# Nanobody substitutions against a TusE/DsrC/DsvC sulfur relay protein

Target, a sulfur relay protein from Thiofilum (possibly one domain of it): MPSILQTVKRDNEGYLLNPDDWSETLMEQLATEQALVLSAEQRSIVLFIREYYEANATVPEARKLLKYMREQWGEDKGTRKYLYQLFPHGYAQQACKMAGMRKPLKLMLDV

Starting nanobody: QVQLQESGGGLVQAGGSLRLSCAASGNISIRYENGWYRQAPGKEREFVAAIDSDDELDYADSVKGRFTISRDNAKNTVYLQMNSLKPEDTAVYYCASNNGFYWGQGTQVTVSS

Folding the sequences together gives this model.
Amino acid sequence: MPSILQTVKRDNEGYLLNPDDWSETLMEQLATEQALVLSAEQRSIVLFIREYYEANATVPEARKLLKYMREQWGEDKGTRKYLYQLFPHGYAQQACKMAGMRKPLKLMLDV
Amino acid sequence: QVQLQESGGGLVQAGGSLRLSCAASGNISIRYENGWYRQAPGKEREFVAAIDSDDELDYADSVKGRFTISRDNAKNTVYLQMNSLKPEDTAVYYCASNNGFYWGQGTQVTVSS
Repeated sequence: MPSILQTVKRDNEGYLLNPDDWSETLMEQLATEQALVLSAEQRSIVLFIREYYEANATVPEARKLLKYMREQWGEDKGTRKYLYQLFPHGYAQQACKMAGMRKPLKLMLDV
Repeated sequence: QVQLQESGGGLVQAGGSLRLSCAASGNISIRYENGWYRQAPGKEREFVAAIDSDDELDYADSVKGRFTISRDNAKNTVYLQMNSLKPEDTAVYYCASNNGFYWGQGTQVTVSS
């Protein structure tokens, strides 16, 4: 079956060129490119990052994401250990693509 | 070409020490979160240590009290001092910068019993 990844425009690193092309179906297909089947917790983090980006035009620092994780799942799961178990190559690289963001620029990380 | 370069790995006997360095080149800033991660053969990459933009430190439980992460802004370099090394610390060690957007190619640490 054809994937919708073939119908959307992406840059040469795989980031969406138009965030409005994003859907939850596209998110799952982007995760599959990274050899992931998203758990409920991984999905929640991707959606948090997407909402944060829409509000702030940047990627959340780990401490903000860890706070969200603690609020949702408790202290044992609000750790860098758990975050990297969910995204072994780094939440910034993995989750931002799945969230349908444009490639983050240097200035976005300075916020 | 943006690059992080790890160095300082090698073979060491249990109980010994190594200091890993992660030199950032180009326009990569080390003022954001920087961290060390490791991957042993047949295992997933795991968190070791991090220093965030406010200089707050975090360590995996397995290395607390033995490993120290630090940063030298003048040299644009992040360090991992590893003391009291154990065979289970054997792994490829990777550094990451800018909240995990940039990764080095890794340096091998082998601890013999």

The site combines helical target residues, including Arg63, Arg80, Tyr84 and Gln93, with loop residues such as Val59, Glu61 and Pro104. Numbering is sequential along each chain, so it differs from standard antibody schemes. All structures and outcomes here are computational predictions, untested by experiment. Each mutant is built on and compared with the working design, meaning the best one so far.

## CDR1 and CDR2 around the target's Arg80

The first mutant changes the binder's serine 53 to alanine and aspartate 58 to tyrosine, and predicted binding is weaker. Ser53 originally hydrogen-bonds to the target's Glu61, while Asp58 lies against target Arg80 and forms a salt bridge with it. Alanine has no hydroxyl and tyrosine no charge, so either loss could matter. The mutant has no reliable pose in which to look for new contacts.

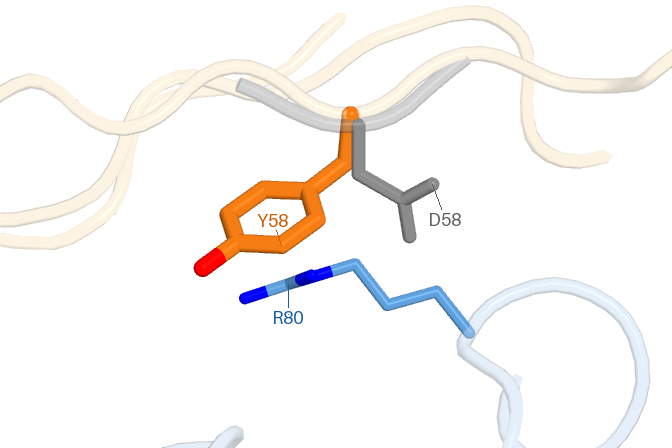
Aspartate 58 to tyrosine, overlaid on the earlier pose near target Arg80, with the old side chain gray, the new one orange and target residues blue. Only one of the repeated predictions is pictured each time, with dashes for its possible hydrogen bonds; the description keeps to bonds found in a majority of the models.

Changing alanine 50 to leucine makes predicted binding much weaker. The small CDR2 alanine sits against the target's Arg80. Leucine may crowd that arginine and its acidic partners, though the mutant's placement is too uncertain to show a clash.

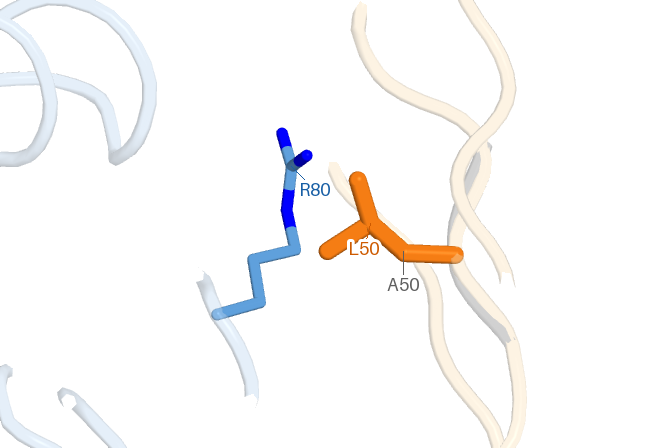
Alanine 50 to leucine, overlaid on the earlier pose beside target Arg80.

With glutamate 33 to methionine, the modelled interface deteriorates sharply. This CDR1 glutamate also forms a salt bridge with target Arg80. Methionine has similar reach but no charge, and the complex no longer settles into a dependable arrangement. The carboxylate is probably what matters here.

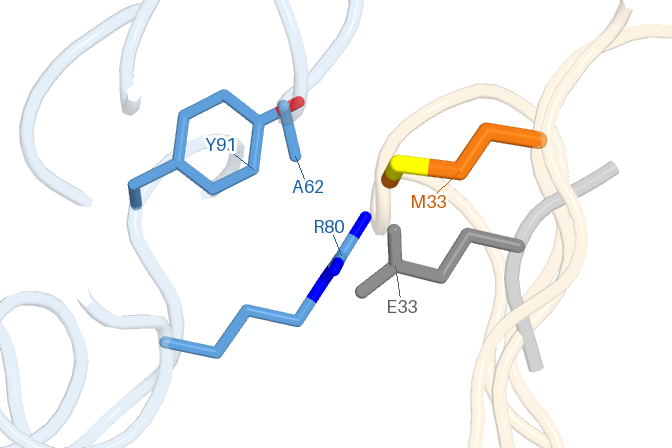
Glutamate 33 to methionine, with target Ala62, Arg80 and Tyr91.

## CDR3 near the target's Gln93 and Pro104

Pairing aspartate 58 to asparagine with phenylalanine 101 to leucine is computed to be strongly unfavorable. Asparagine gives up the charge facing target Arg80. Leucine replaces a ring that nestles among the target's Val59, Ala92, Gln93 and Pro104, where the binder's backbone also hydrogen-bonds to Gln93. With two substitutions and no trustworthy pose, the blame cannot be divided.

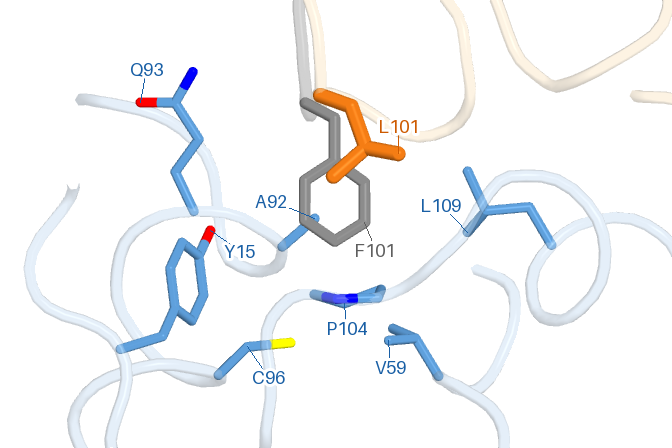
Phenylalanine 101 to leucine, overlaid on the earlier pose among target Tyr15, Val59, Ala92, Gln93, Cys96, Pro104 and Leu109.

Phenylalanine 101 to tryptophan leaves predicted binding about the same. The indole keeps the contacts with target Ala92, Gln93 and Pro104, and the backbone hydrogen bond survives. It trades the target's Val59 for Tyr15 and Cys96, so this patch seems to accept a larger ring without rewarding it. The working design is still the starting nanobody.

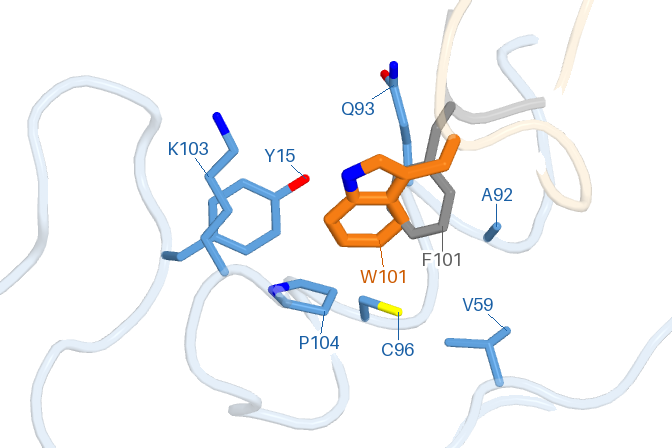
Phenylalanine 101 to tryptophan, with target Tyr15, Val59, Ala92, Gln93, Cys96, Lys103 and Pro104.

## CDR2 at the target's Glu61 and Arg63, and the edge of CDR1

When aspartate 52 goes to tyrosine, the modelled interface improves. The aspartate's salt bridge to target Arg63 gives way to a ring resting against Glu61 and Arg63, and a hydrogen bond to Arg80. The binder's Glu56 picks up a salt bridge with Arg63, which probably offsets the lost one.

In CDR3, the Gly100 backbone gains a hydrogen bond to target Gln93 and Phe101 reaches target Lys103. Binder Ala50 and Trp103 lose touch with target Arg80 and Tyr84, respectively. Tyr52 joins the working design.

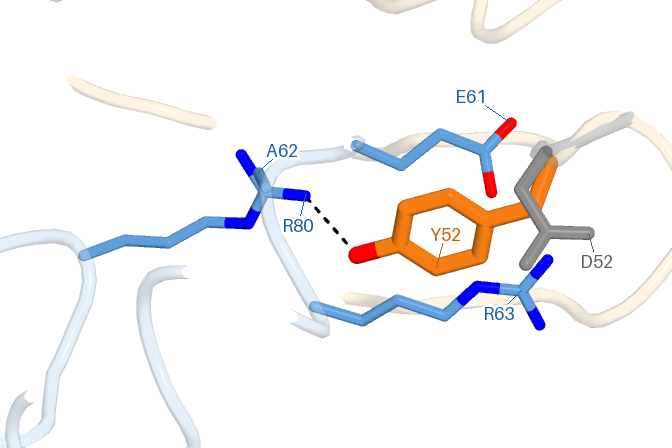
Aspartate 52 to tyrosine, with the old binder overlaid on the new pose near target Glu61, Ala62, Arg63 and Arg80.

Arginine 31 to glycine is computed to be roughly neutral. In the starting complex this CDR1 arginine pairs with target Asp110, but in the working design it has no lasting partner, and neither does glycine. The hydrogen bond from binder Gly100 to target Gln93 disappears at no evident cost. Arg31 stays for now.

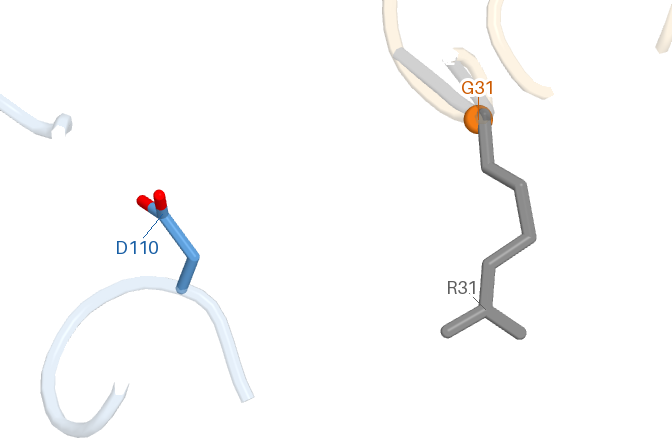
Arginine 31 to glycine, with target Asp110.

Predicted binding is much weaker for tyrosine 52 to leucine. Leucine still touches target Arg63, but loses the contact with Glu61 and cannot hydrogen-bond to Arg80. The binder's Gly100 also releases target Gln93. Hydrophobic bulk alone seems a poor substitute for a flat ring with a polar tip among these charged residues.

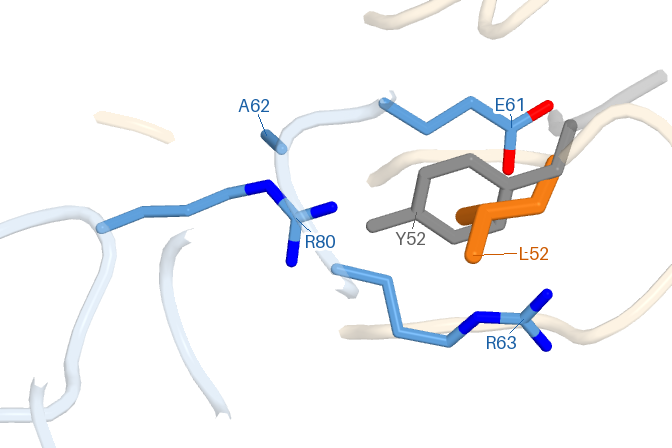
Tyrosine 52 to leucine, with target Glu61, Ala62, Arg63 and Arg80.

## The CDR loops across the central site

A mutant combining asparagine 99 to aspartate with tyrosine 102 to leucine has weaker predicted binding. Binder Asn99 touches target Val59 and hydrogen-bonds to the Pro60 backbone. Aspartate instead forms a salt bridge with target Arg80, hydrogen-bonds to Tyr84 and lies against Tyr91. Binder Tyr102 rests on target Lys103 and hydrogen-bonds to the Pro104 backbone, whereas leucine only grazes Leu107.

The nanobody moves, bringing its Ile28 to target Met108 and its Asn98 to Leu107. These new contacts apparently fail to replace the old ones, but either substitution could be responsible.

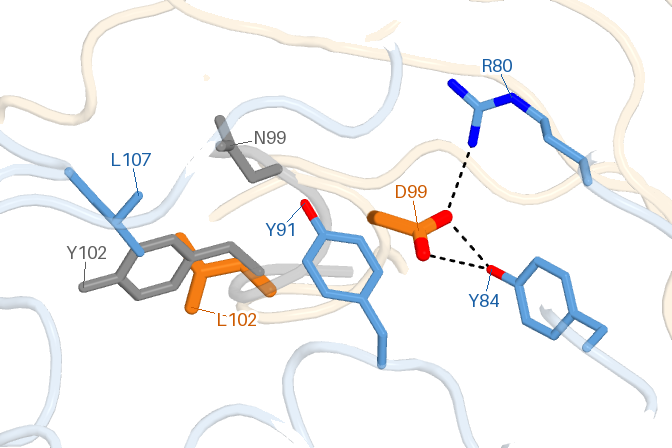
Asparagine 99 to aspartate and tyrosine 102 to leucine, with the old binder overlaid on the new pose near target Arg80, Tyr84, Tyr91 and Leu107.

Asparagine 99 to tyrosine is computed to be favorable. The ring keeps the contact with target Val59 and extends to Glu61, giving up the hydrogen bond to Pro60. Binder Tyr32 loses target Leu109, and the bond between binder Gly100 and target Gln93 goes too. Broader coverage of the Val59–Glu61 loop plausibly outweighs those losses, and Tyr99 is carried forward alongside Tyr52.

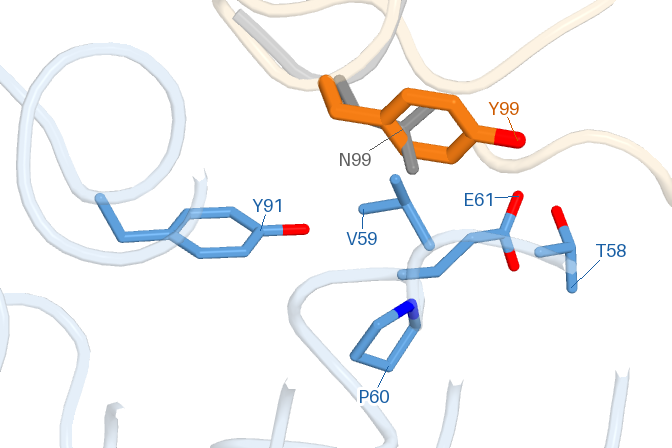
Asparagine 99 to tyrosine, with target Thr58, Val59, Pro60, Glu61 and Tyr91.

The modelled interface deteriorates badly with tyrosine 52 to tryptophan, and no convincing pose emerges. Tryptophan is wider and lacks the hydroxyl, so it may be unable to lie along target Glu61 and Arg63 while bonding to Arg80. Being aromatic does not appear to be enough.

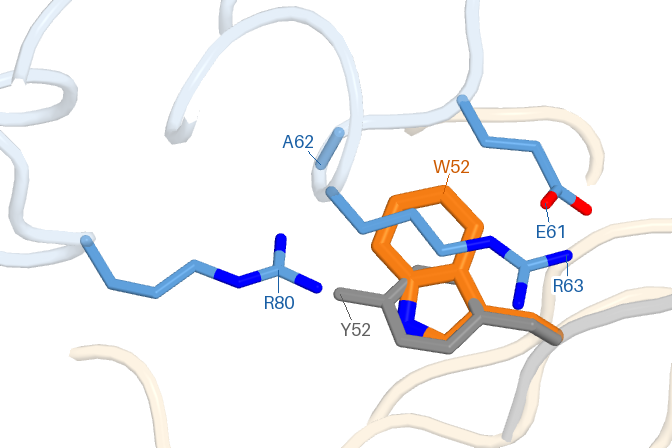
Tyrosine 52 to tryptophan, overlaid on the earlier pose near target Glu61, Ala62, Arg63 and Arg80.

Tyrosine 52 to aspartate together with phenylalanine 101 to tyrosine gives much weaker predicted binding. Asp52 regains its salt bridge to target Arg63 but lacks the ring's contacts with Glu61 and Arg80. Tyr101 hydrogen-bonds to target Glu13 and Lys103 and stays near Tyr15 and Pro104, but leaves Val59, Ala92 and Cys96.

As the binder repositions, its Ala50 meets target Arg80 and its Tyr99 meets Tyr91. Its Glu33 loses the target's Glu61 and Ala62 backbone, and its Tyr37 loses a hydrogen bond to Arg80. This mutant alone cannot separate the two effects.

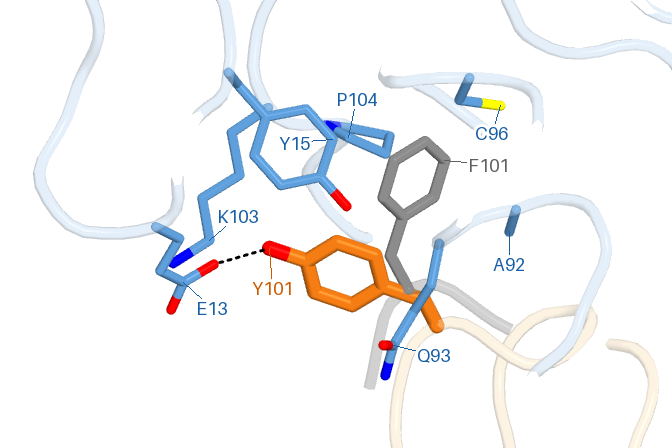
Phenylalanine 101 to tyrosine, with target Glu13, Tyr15, Ala92, Gln93, Cys96, Lys103 and Pro104.

Tyrosine 99 to glycine is computed to be unfavorable. The ring covering target Val59 and Glu61 is gone, and glycine makes a backbone hydrogen bond with target Ala92 instead. The nanobody shifts and its Tyr32 takes over contact with Val59 and Glu61, apparently without fully compensating.

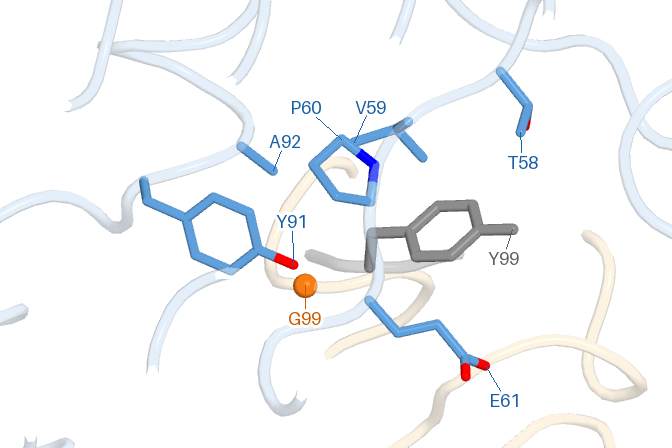
Tyrosine 99 to glycine, with target Thr58, Val59, Pro60, Glu61, Tyr91 and Ala92.

Predicted binding hardly changes with arginine 31 to valine. Neither side chain holds on to the target, which fits the earlier glycine result. The substitution is not kept.

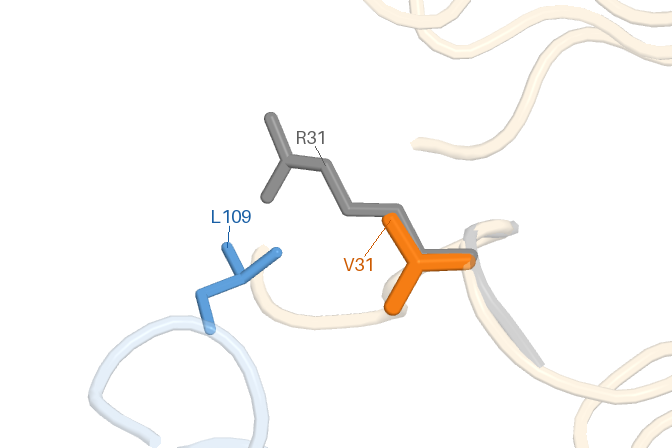
Arginine 31 to valine, with target Leu109.

Tyrosine 52 to aspartate, now on its own, makes predicted binding weaker. The salt bridge to target Arg63 returns, but the carboxylate sits close to target Glu61, where repulsion is likely. The binder moves, and its Glu33 and Tyr37 lose the same contacts as in the double mutant. New ones, from binder Arg31 to target Asp110 and from binder Tyr32 to Lys106 and Leu107, do not appear to make up the difference. The double mutant's larger drop suggests that Tyr101 adds a cost in that background.

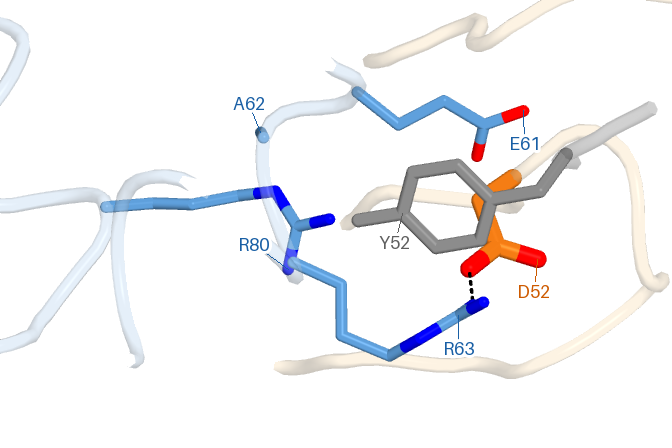
Tyrosine 52 to aspartate, with target Glu61, Ala62, Arg63 and Arg80.

With tyrosine 99 to aspartate, the modelled interface deteriorates. As before, Asp99 engages the target's Arg80, Tyr84 and Tyr91, abandoning Val59 and Glu61. In the altered pose, binder Tyr32 moves onto that loop and binder Ser29 hydrogen-bonds to target Asp110. Even a new salt bridge seems to be worth less here than a ring over the loop.

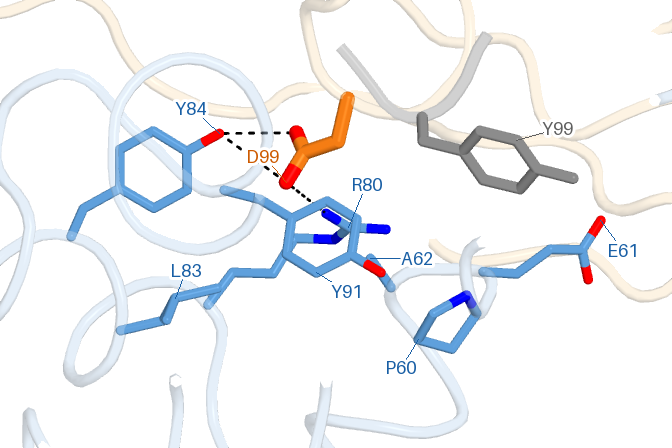
Tyrosine 99 to aspartate, with target Pro60, Glu61, Ala62, Arg80, Leu83, Tyr84 and Tyr91.

Combining arginine 31 to glycine with glycine 100 to aspartate gives stronger predicted binding. Position 31 stays out of regular contact. Gly100 only brushes target Ala92 and Gln93, whereas Asp100 tucks against Tyr84, Gly90, Tyr91 and Ala92. It hydrogen-bonds to Tyr84 and to the backbone of Tyr91, Ala92 and Gln93. Those backbone groups lie at the start of a helix, where free amide hydrogens typically suit a carboxylate.

The binder adjusts its position, with its Ser29 reaching target Lys106 and its Tyr32 reaching Pro104 and the Leu105 backbone, while its Tyr37 loses the bond to Arg80. Asp100 is the likelier source of the gain, since Gly31 alone is neutral in an earlier background, but it is never tested separately. Both substitutions are kept.

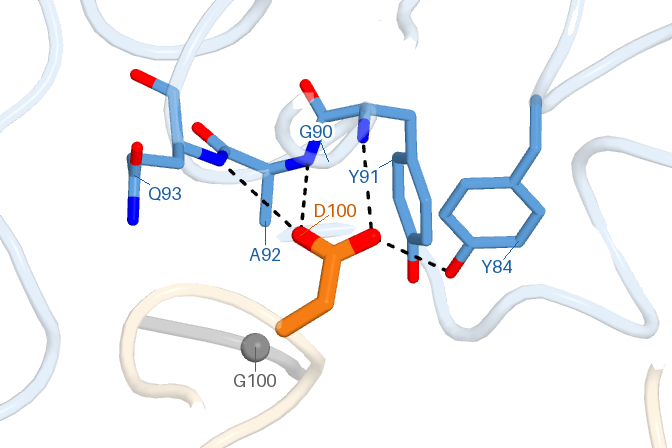
Glycine 100 to aspartate, with target Tyr84, Gly90, Tyr91, Ala92 and Gln93.

## What this target wants from a binder

The best design overall carries Gly31, Tyr52, Tyr99 and Asp100. Its interface is modelled with confidence, and its predicted binding is much stronger than the starting nanobody's.

Final sequence: QVQLQESGGGLVQAGGSLRLSCAASGNISIGYENGWYRQAPGKEREFVAAIYSDDELDYADSVKGRFTISRDNAKNTVYLQMNSLKPEDTAVYYCASNYDFYWGQGTQVTVSS

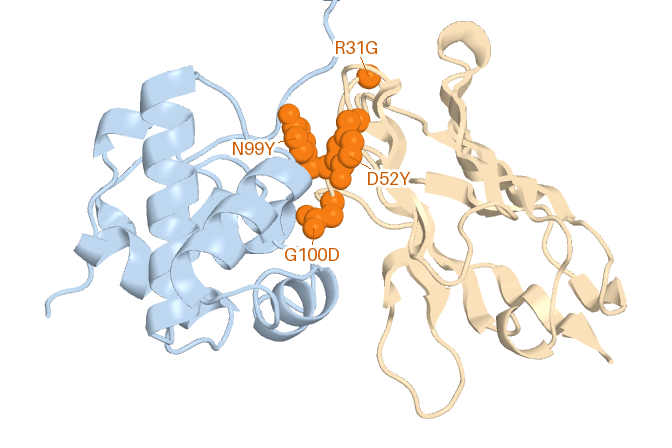
The final complex, with the target pale blue, the binder pale orange and side chains that differ from the start as orange spheres.

The predictions favor acidic binder residues around the target's arginines: Glu33 and Asp58 at Arg80, and Asp54 and Glu56 at Arg63. Of these, only Glu33 is tested alone. Between the arginines they favor tyrosine at binder position 52, with a small residue at 50.

In CDR3, they favor Tyr99 over the target's Val59–Glu61 loop, Asp100 against the Tyr91–Gln93 backbone, and phenylalanine or tryptophan at 101 near Ala92 and Pro104. The binder's Tyr102 and framework Tyr37 and Trp103 add aromatic contacts, while position 31 tolerates both replacements tried.

The substitutions to avoid, by these predictions, are methionine at 33, leucine at 50, aspartate, leucine or tryptophan at 52, and glycine or aspartate at 99. Placement appears to matter more than net charge: aspartate belongs to the best design at 100, yet loses to tyrosine just one residue earlier.